# Mutating an antibody against a RelE/ParE family toxin

A phenylalanine on a helix, greasy and aromatic among charged neighbours, is the most distinctive residue of this site. It belongs to the target, a type II toxin-antitoxin system RelE/ParE family toxin from Actinomycetota. All structures and binding outcomes here were computed, not measured.

Target sequence: MTQELRVHSDARREFNDAIDYYERESPGLGLLFTDEVDAGFARIRKHPGAAPQVAKDVRKLVLAKFPYNLIYETREDSLRILAVAHQRKRPYYWRGRR

Starting antibody Fv: VH: QVQLQQSGADLVRPGASVKLSCTASGFTSLNLEFHWVKQRPEQGLEWIGRINPNRGEIKYAPKFQDKATLTADTSSNTAYLQLSSLTSEDTAVYYCGRLGASGSWGQGTTLTVSS VL: DIVMTQSQKLMSTSVGDRVSITCKASQIVDIAVAWYQQKPGQSPKPLIYLASIRNTGVPDRFTGSGSGTDFTLTINNVQSDDLADYFCLQIYSTPLTFGAGTKLELK

Predicted starting complex, target first:
């Protein structure tokens, strides 16, 4: 059963901020970052239970090429992206987004 | 599979304005950047500009800055290209498109400007 | 504006051949180049982005290479379905600019 994937507004902002950062570093890096996140979302939809849990019903998918994690919550009928989190952020800073 | 559906062909008079649409489906709402391109047989492909409503970003090619207006509606995942003060030089096929690994282009909208 | 030059307007080939289509930028664009295929009456189809990365669903007989100013799209084992126009695009800086295209046809 394919679950709908929803993105918290703060996660959207974090994604956009990361794109801005990488495009300033080098033109085209923002596009690579976008591709990596999209691939992560596809993996989450295909295997929502594969990534390690970090809290009840919350899992962390580590991106291979960028120092970011996708934090997502599994619910009975949907998946929610809570954060596009730089690995240097404080643990659980996204807790209030649940 | 992201798909882009563009509005249908249009025939308009010189001096008028037209608003073309491009609706995205089959993706999350995270990546909403749309590019617009004009194609004429002898002038090839020309980039008009891009819009990302989630980032508040609009960029125009200088050639189109006084001709084109880009807008978008995030609730419907739709981007719009408005062309003003139409002349025969605006007769072309207009594409909307997205970049990246899963990038795609709409089917194109043929605009004909004739008296 | 960055000018993208495709010096070959027309290339003739045979099925099974290896073809290389070139594109030269008027200034350094790093690896920020994409390649598109277009058939008559159809929209452009993305093939390669960032010089060498294949778009989703593109056969691996299409390869891209280059950096800086000189870029190449290589089609190995050309199929009849590959006969089309091919365009490069630089995405390094705005305005984004396309090459004029290279038409690939059968001998």
């Amino acid at each position: 059963m394919t679950q709908e994937l929803r993105v918290h507004s703060d996660a959207r902002r974090e994604f956009n901020d990361a794109i801005d950062y990488y495009e300033r570093e080098s033109p085209g890096l923002g596009l690579l970052f976008t591709d990596e996140v999209d691939a992560g979302f596809a993996r989450i939809r295909k295997h929502p239970g594969a990534a390690p849990q970090v809290a009840k019903d919350v899992r962390k998918l580590v991106l291979a090429k960028f120092p970011y994690n996708l934090i997502y919550e599994t619910r009975e009928d949907s998946l929610r992206i809570l954060a596009v989190a730089h690995q240097r952020k404080r643990p659980y800073y996204w807790r209030g987004r649940r | 599979q992201v798909q882009l559906q563009q509005s249908g062909a249009d025939l308009v008079r010189p001096g008028a304005s037209v608003k073309l649409s491009c609706t995205a489906s089959g993706f999350t709402s995270l990546n909403l950047e749309f590019h617009w391109v004009k194609q004429r047989p002898e002038q090839g492909l020309e980039w008009i500009g891009r819009i990302n409503p989630n980032r508040g970003e609009i960029k125009y090619a200088p050639k189109f800055q006084d001709k084109a207006t880009l807008t978008a509606d995030t609730s419907s995942n739709t981007a719009y290209l408005q062309l003003s003060s139409l002349t025969s030089e605006d007769t072309a096929v207009y594409y909307c498109g997205r970049l990246g690994a899963s990038g795609s282009w709409g089917q194109g909208t043929t605009l004909t400007v004739s008296s | 504006d960055i000018v993208m030059t495709q010096s070959q307007k027309l290339m003739s080939t045979s099925v099974g051949d290896r073809v290389s289509i070139t594109c030269k930028a008027s200034q350094i664009v790093d690896i920020a180049v994409a390649w598109y295929q277009q058939k008559p009456g159809q929209s452009p189809k993305p093939l390669i982005y960032l010089a060498s990365i294949r778009n989703t669903g593109v056969p691996d007989r299409f390869t891209g290479s280059g950096s800086g100013t000189d870029f190449t799209l290589t089609i190995n084992n050309v199929q009849s379905d590959d006969l089309a126009d091919y365009f490069c695009l630089q995405i390094y800086s705005t305005p984004l600019t396309f090459g004029a295209g290279t038409k690939l046809e059968l001998k």

Numbering is sequential along each chain. Residues marked heavy or light belong to the antibody. Each mutant was made from, and compared with, the best design so far, called the parent sequence.

At the outset, heavy Leu30 lay against that phenylalanine, target Phe41, and against target Arg12 and Phe15. Heavy Arg55 formed a salt bridge with target Asp20, while the light chain covered target Pro27, Leu31, Leu32 and Asp35.

## 1. Heavy Thr28Phe and light Ala32Asn

This variant was predicted to leave the antibody better able to bind. In CDR-H1, heavy Thr28 had only grazed target Phe41 and Arg45, whereas phenylalanine packed against target Leu5, Val7 and Phe41, a hydrophobic patch suited to an aromatic ring. In CDR-L1, light Asn32 settled against target Pro27, which alanine had hardly reached. This mutant alone could not divide the credit, and both mutations entered the parent sequence.

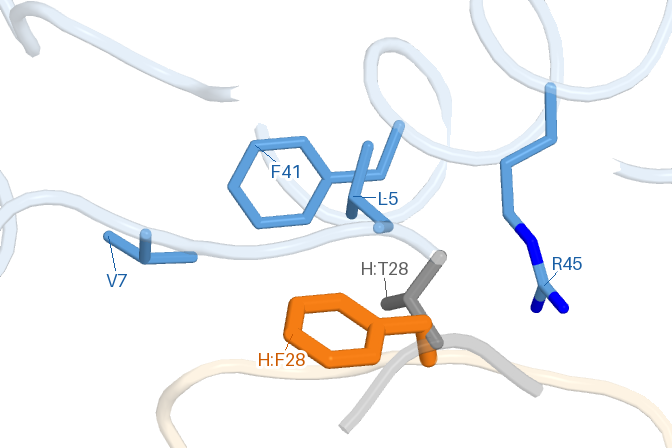
Heavy Thr28Phe with target Leu5, Val7, Phe41 and Arg45, the old binder laid onto the new pose (old side chain gray, new orange, target blue). Dashes in these pictures mark polar contacts in a single prediction; only those that persist from model to model count as bonds in the text.

## 2. Heavy Leu30His and heavy Gly100Ser

The predicted effect of this pair was strongly affinity-reducing. Heavy Leu30 had nestled among target Val7, Arg12, Phe15 and Phe41, but the more polar histidine made no lasting contact. In CDR-H3, heavy Ser100 gained a hydrogen bond to target Asp35, which glycine had only brushed. Lost hydrophobic packing plausibly outweighed that bond, though neither mutation was tested alone.

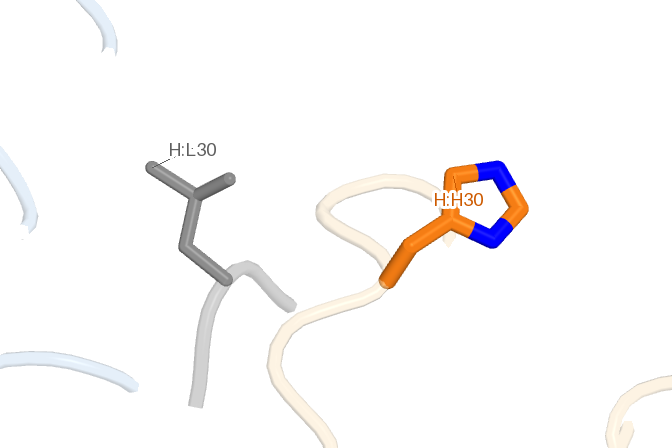
Heavy Leu30His, the old binder laid onto the new pose, with no target residue near enough to draw.

## 3. Heavy Ala101Lys

Against the parent sequence, heavy Ala101Lys was computed to be better. Both alanine and lysine packed against target Asp35 and hydrogen-bonded to it through their backbone, so the contacts did not explain the gain. A positive charge may suit this acidic stretch, but no salt bridge appeared. The lysine was carried forward.

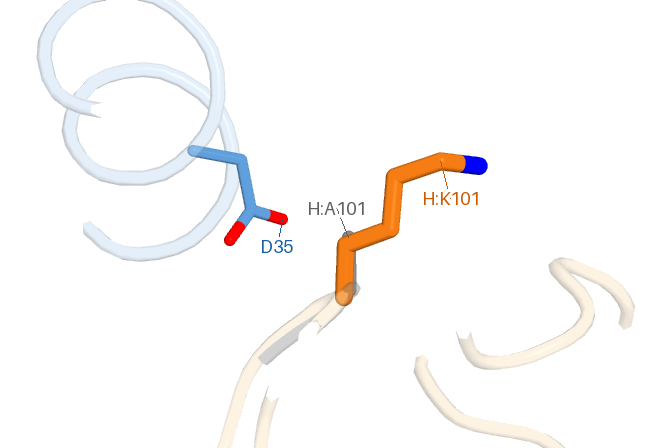
Heavy Ala101Lys with target Asp35.

## 4. Heavy Phe28Thr

This reversion was expected to leave the antibody binding less tightly. Threonine lost the ring's hold on target Leu5, Val7 and Phe41, and heavy Arg55 lost its hydrogen bonding to target Asn16. As a single mutation, it suggested that the phenylalanine had contributed to the first mutant's gain.

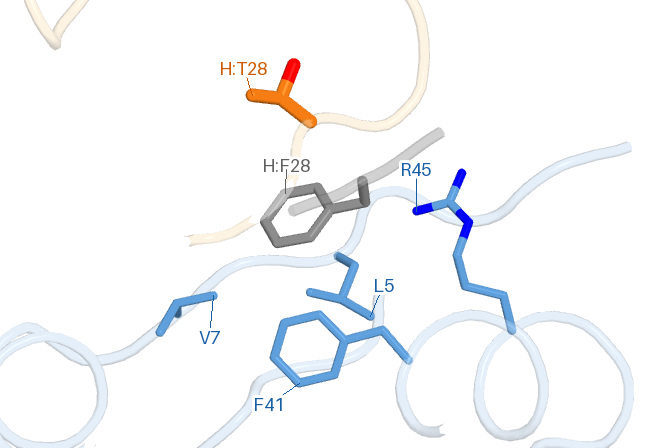
Heavy Phe28Thr with target Leu5, Val7, Phe41 and Arg45.

## 5. Heavy Glu33Val

The heavy Glu33Val variant was predicted to be about as able to bind as the parent sequence. Neither side chain made steady contact with the target, which probably explains why removing a charge mattered so little. The glutamate stayed.

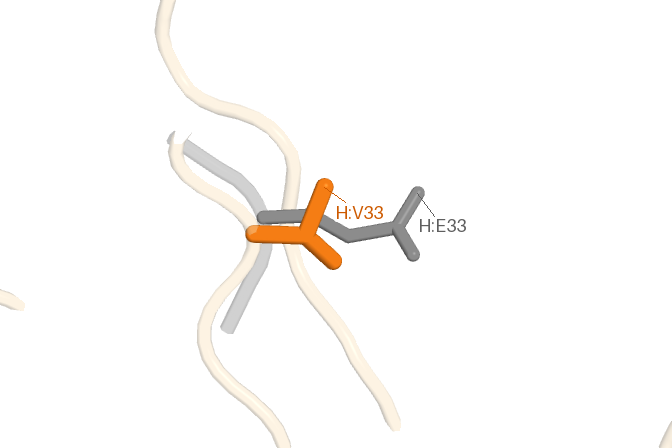
Heavy Glu33Val, with no target residue near enough to draw.

## 6. Heavy Phe28Ile and light Tyr49Ile

Together, these mutations were modelled as affinity-reducing. Heavy Ile28 rested against target Arg45 instead of the hydrophobic patch. Light Tyr49, a framework residue, had packed against target Leu31 and Asp35 and hydrogen-bonded to the aspartate. Isoleucine, shorter and without a hydroxyl, kept none of this. Either loss could have been responsible.

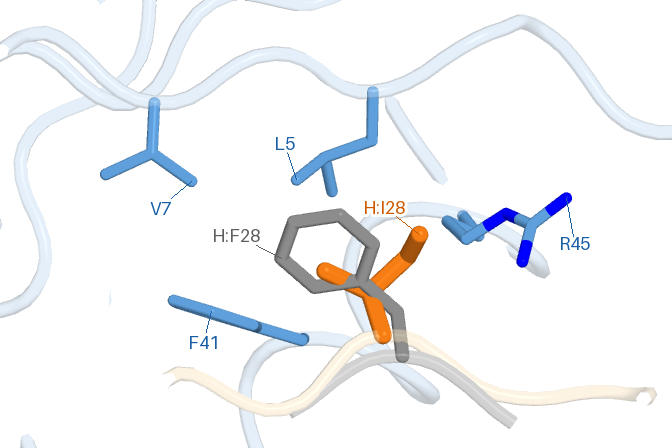
Heavy Phe28Ile with target Leu5, Val7, Phe41 and Arg45.

## 7. Heavy Phe28Ile and heavy Lys101Arg

Compared with the parent sequence, this mutant came out far worse in the prediction. The mutations replaced the ring on the hydrophobic patch and the lysine beside target Asp35. The complex could not be modelled reliably, so there were no new contacts to interpret and no way to apportion blame.

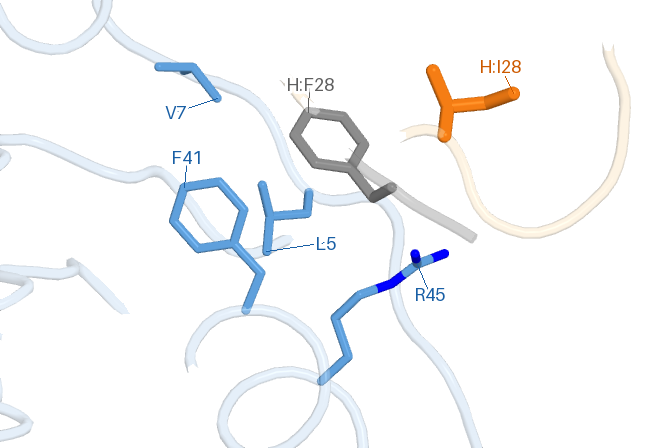
Heavy Phe28Ile with target Leu5, Val7, Phe41 and Arg45.

## 8. Light Asn32Ile

Light Asn32Ile was expected to loosen binding. In the parent sequence, the asparagine both packed against target Pro27 and hydrogen-bonded to its backbone. Isoleucine kept only the packing, and heavy Leu99 lost contact with target Leu31. The position appeared to need a polar partner for the backbone as well as bulk.

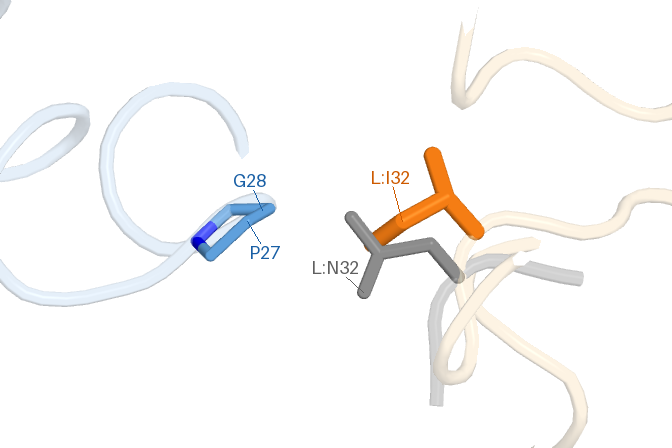
Light Asn32Ile with target Pro27 and Gly28.

## 9. Heavy Phe28Leu

This variant was predicted to bind about as well as the parent sequence. Leucine left the hydrophobic patch and merely brushed target Asp38, but neighbouring heavy Phe27 now packed against target Leu5, Phe41 and Arg45. One ring may have stood in for the other. The mutation was not kept.

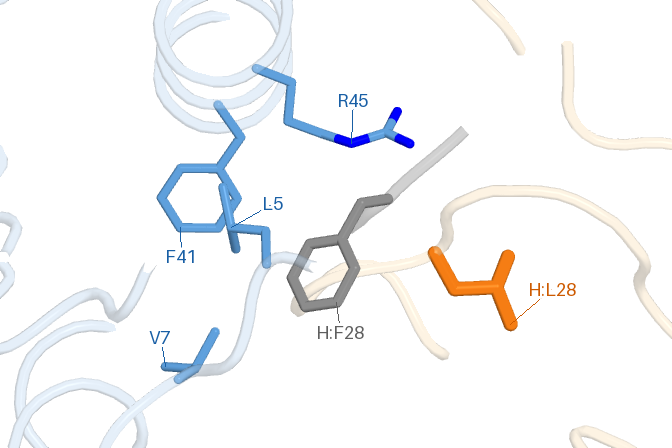
Heavy Phe28Leu with target Leu5, Val7, Phe41 and Arg45.

## 10. Light Asn32Asp

The computed verdict on light Asn32Asp was strongly affinity-reducing. No dependable pose emerged, so the reason can only be inferred. Proline has no backbone NH, so the asparagine presumably donated its hydrogen bond to the carbonyl of target Pro27. Aspartate is similar in shape but cannot donate, and would bring a negative charge near that oxygen.

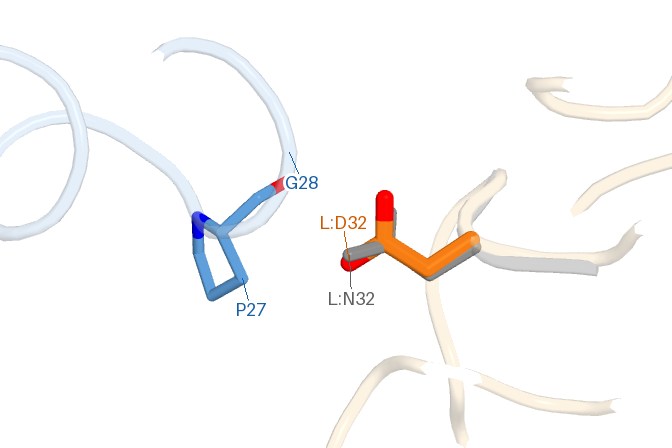
Light Asn32Asp with target Pro27 and Gly28, the variant laid onto the earlier design's pose.

## 11. Heavy Ser29His and light Ile91Tyr

Set beside the parent sequence, this mutant was predicted to be far worse. Heavy Ser29 had hydrogen-bonded to target Asp38. Histidine instead packed against target Leu5 and Phe41, while heavy Phe28 lost its hold on the patch. In CDR-L3, light Tyr91 packed against target Leu31, which isoleucine had only skimmed. The new contacts may have cost better ones, though the two effects were not separated.

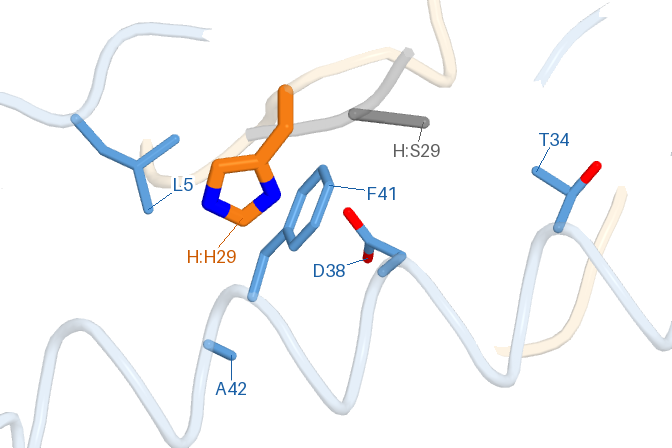
Heavy Ser29His with target Leu5, Thr34, Asp38, Phe41 and Ala42.

## 12. Heavy Phe28Gly and light Tyr49Leu

These mutations were expected to leave the antibody binding much less tightly. Heavy Gly28, with no side chain, scarcely reached target Phe41, and heavy Phe27 picked up only target Arg45. Light Leu49 still packed against target Leu31 but lost the tyrosine's packing and hydrogen bond with target Asp35. Both losses may have contributed.

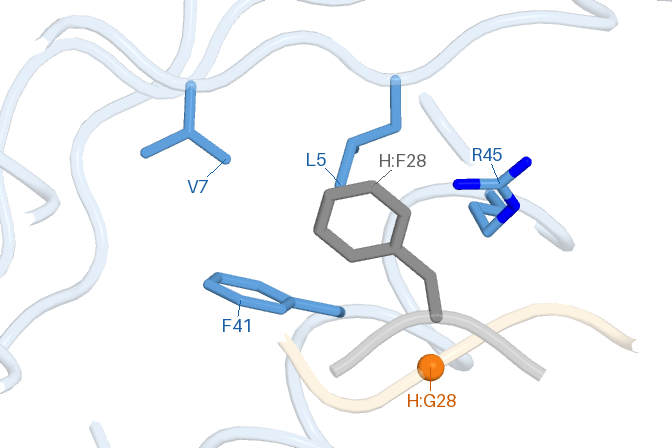
Heavy Phe28Gly with target Leu5, Val7, Phe41 and Arg45.

## 13. Heavy Asn54Asp and light Ile53Leu

This variant was modelled as better able to bind the target. In CDR-H2, heavy Asn54 had only grazed target Arg12 and Asn16. Aspartate packed against the arginine, formed a salt bridge with it and hydrogen-bonded to target Asn16, which heavy Arg55 ceased to do. In CDR-L2, light residue 53 hardly touched target Leu32 before or after. The charge pairing was the likelier cause, although it was not isolated. Both mutations joined the parent sequence.

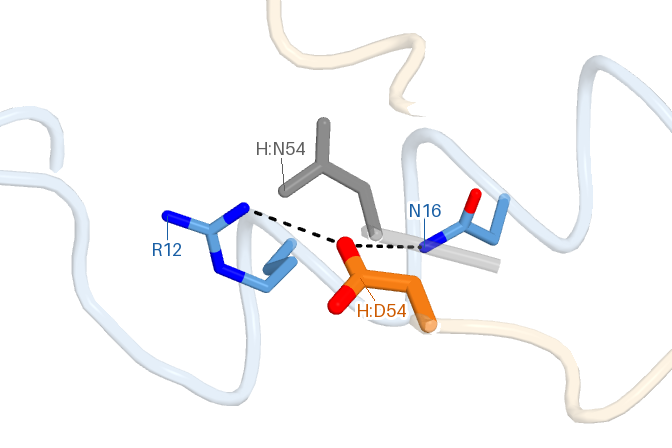
Heavy Asn54Asp with target Arg12 and Asn16.

## 14. Heavy Leu30Trp

The prediction marked heavy Leu30Trp as strongly affinity-reducing. Tryptophan kept leucine's contacts with target Val7, Phe15 and Phe41, and also reached target Ile81 and Val84. However, heavy Ser29 lost its hydrogen bond to target Asp38, and heavy Asn31 lost its packing and hydrogen bond with target Thr34. The large ring probably fitted only by displacing the surrounding loop.

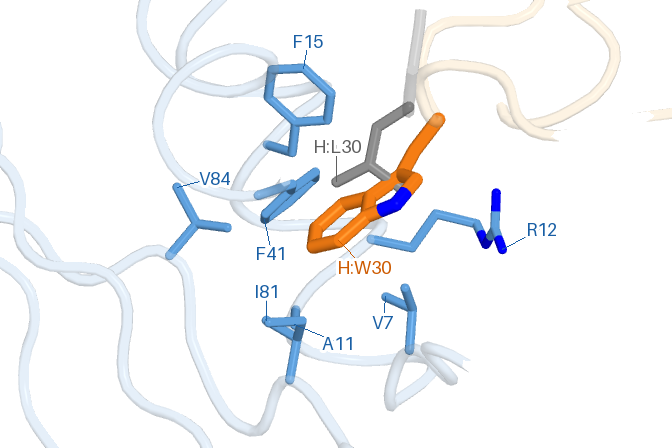
Heavy Leu30Trp with target Val7, Ala11, Arg12, Phe15, Phe41, Ile81 and Val84.

## 15. Heavy Leu30Ala and light Tyr92Phe

Relative to the parent sequence, this pair was computed to be far worse. Heavy Ala30 packed only against target Arg12, leaving target Val7, Phe15 and Phe41, and heavy Asn31 again parted from target Thr34. In CDR-L3, light Phe92 lay against target Pro27 as tyrosine had. An underfilled pocket seemed the likelier cause, though a role for the missing hydroxyl could not be excluded.

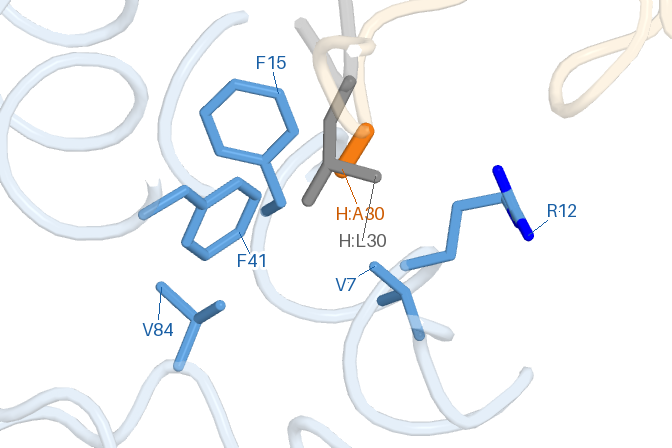
Heavy Leu30Ala with target Val7, Arg12, Phe15, Phe41 and Val84.

## 16. Heavy Ser29Ala and heavy Leu32Met

These mutations were expected to weaken binding greatly. Without a hydroxyl, heavy Ala29 lost the hydrogen bond to target Asp38 and only brushed target Arg12. Heavy Met32 lacked even leucine's faint contact with that arginine. Hydrogen bonds from heavy Asn31 to target Thr34 and from heavy Asp54 to target Asn16 also disappeared. Either mutation may have unsettled CDR-H1.

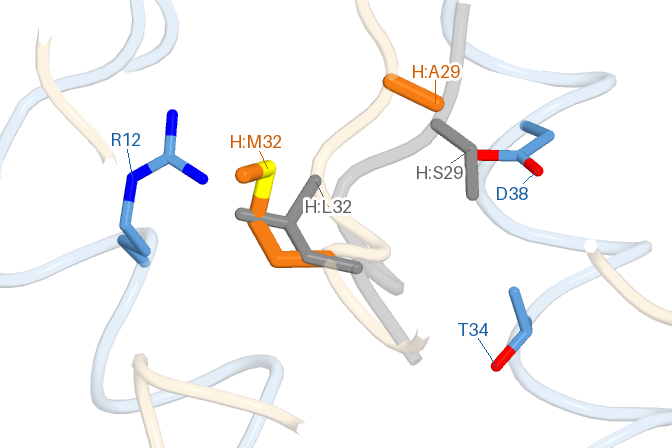
Heavy Ser29Ala and heavy Leu32Met with target Arg12, Thr34 and Asp38.

## The resulting antibody

The best design overall was mutant 13, carrying heavy Thr28Phe, Asn54Asp and Ala101Lys, with light Ala32Asn and Ile53Leu. It was predicted to bind far better than the starting antibody, with a confidently modelled interface.

Final antibody Fv: VH: QVQLQQSGADLVRPGASVKLSCTASGFFSLNLEFHWVKQRPEQGLEWIGRINPDRGEIKYAPKFQDKATLTADTSSNTAYLQLSSLTSEDTAVYYCGRLGKSGSWGQGTTLTVSS VL: DIVMTQSQKLMSTSVGDRVSITCKASQIVDINVAWYQQKPGQSPKPLIYLASLRNTGVPDRFTGSGSGTDFTLTINNVQSDDLADYFCLQIYSTPLTFGAGTKLELK

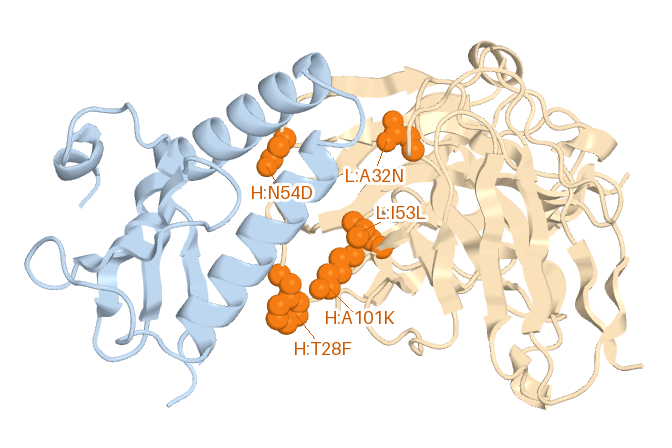
The final complex, with the target pale blue, the antibody pale orange and side chains that differ from the start as orange spheres.

## What this target wants from a binder

The predictions favored a medium-sized hydrophobic side chain, heavy Leu30, among target Val7, Phe15 and Phe41. At heavy position 28 they preferred phenylalanine to threonine, though leucine did about as well and the ring's contacts were not evident in the final model.

Around this core, the favored designs had small polar side chains: heavy Ser29 for target Asp38, heavy Asn31 for target Thr34, and light Asn32 as a donor to the backbone of target Pro27. They paired opposite charges, heavy Asp54 with target Arg12 and heavy Arg55 with target Asp20. Light Tyr49 and heavy Lys101 met target Asp35, while heavy Leu99 and light Leu50 covered target Leu31.

The predictions argued against an oversized ring at heavy position 30 and against isoleucine or aspartate at light position 32. Less conclusively, because they came from paired mutations, they disfavored a small or polar residue at heavy position 30 and replacing heavy Ser29 or light Tyr49. Extra contacts tended not to help when they displaced the existing packing and hydrogen bonds of CDR-H1.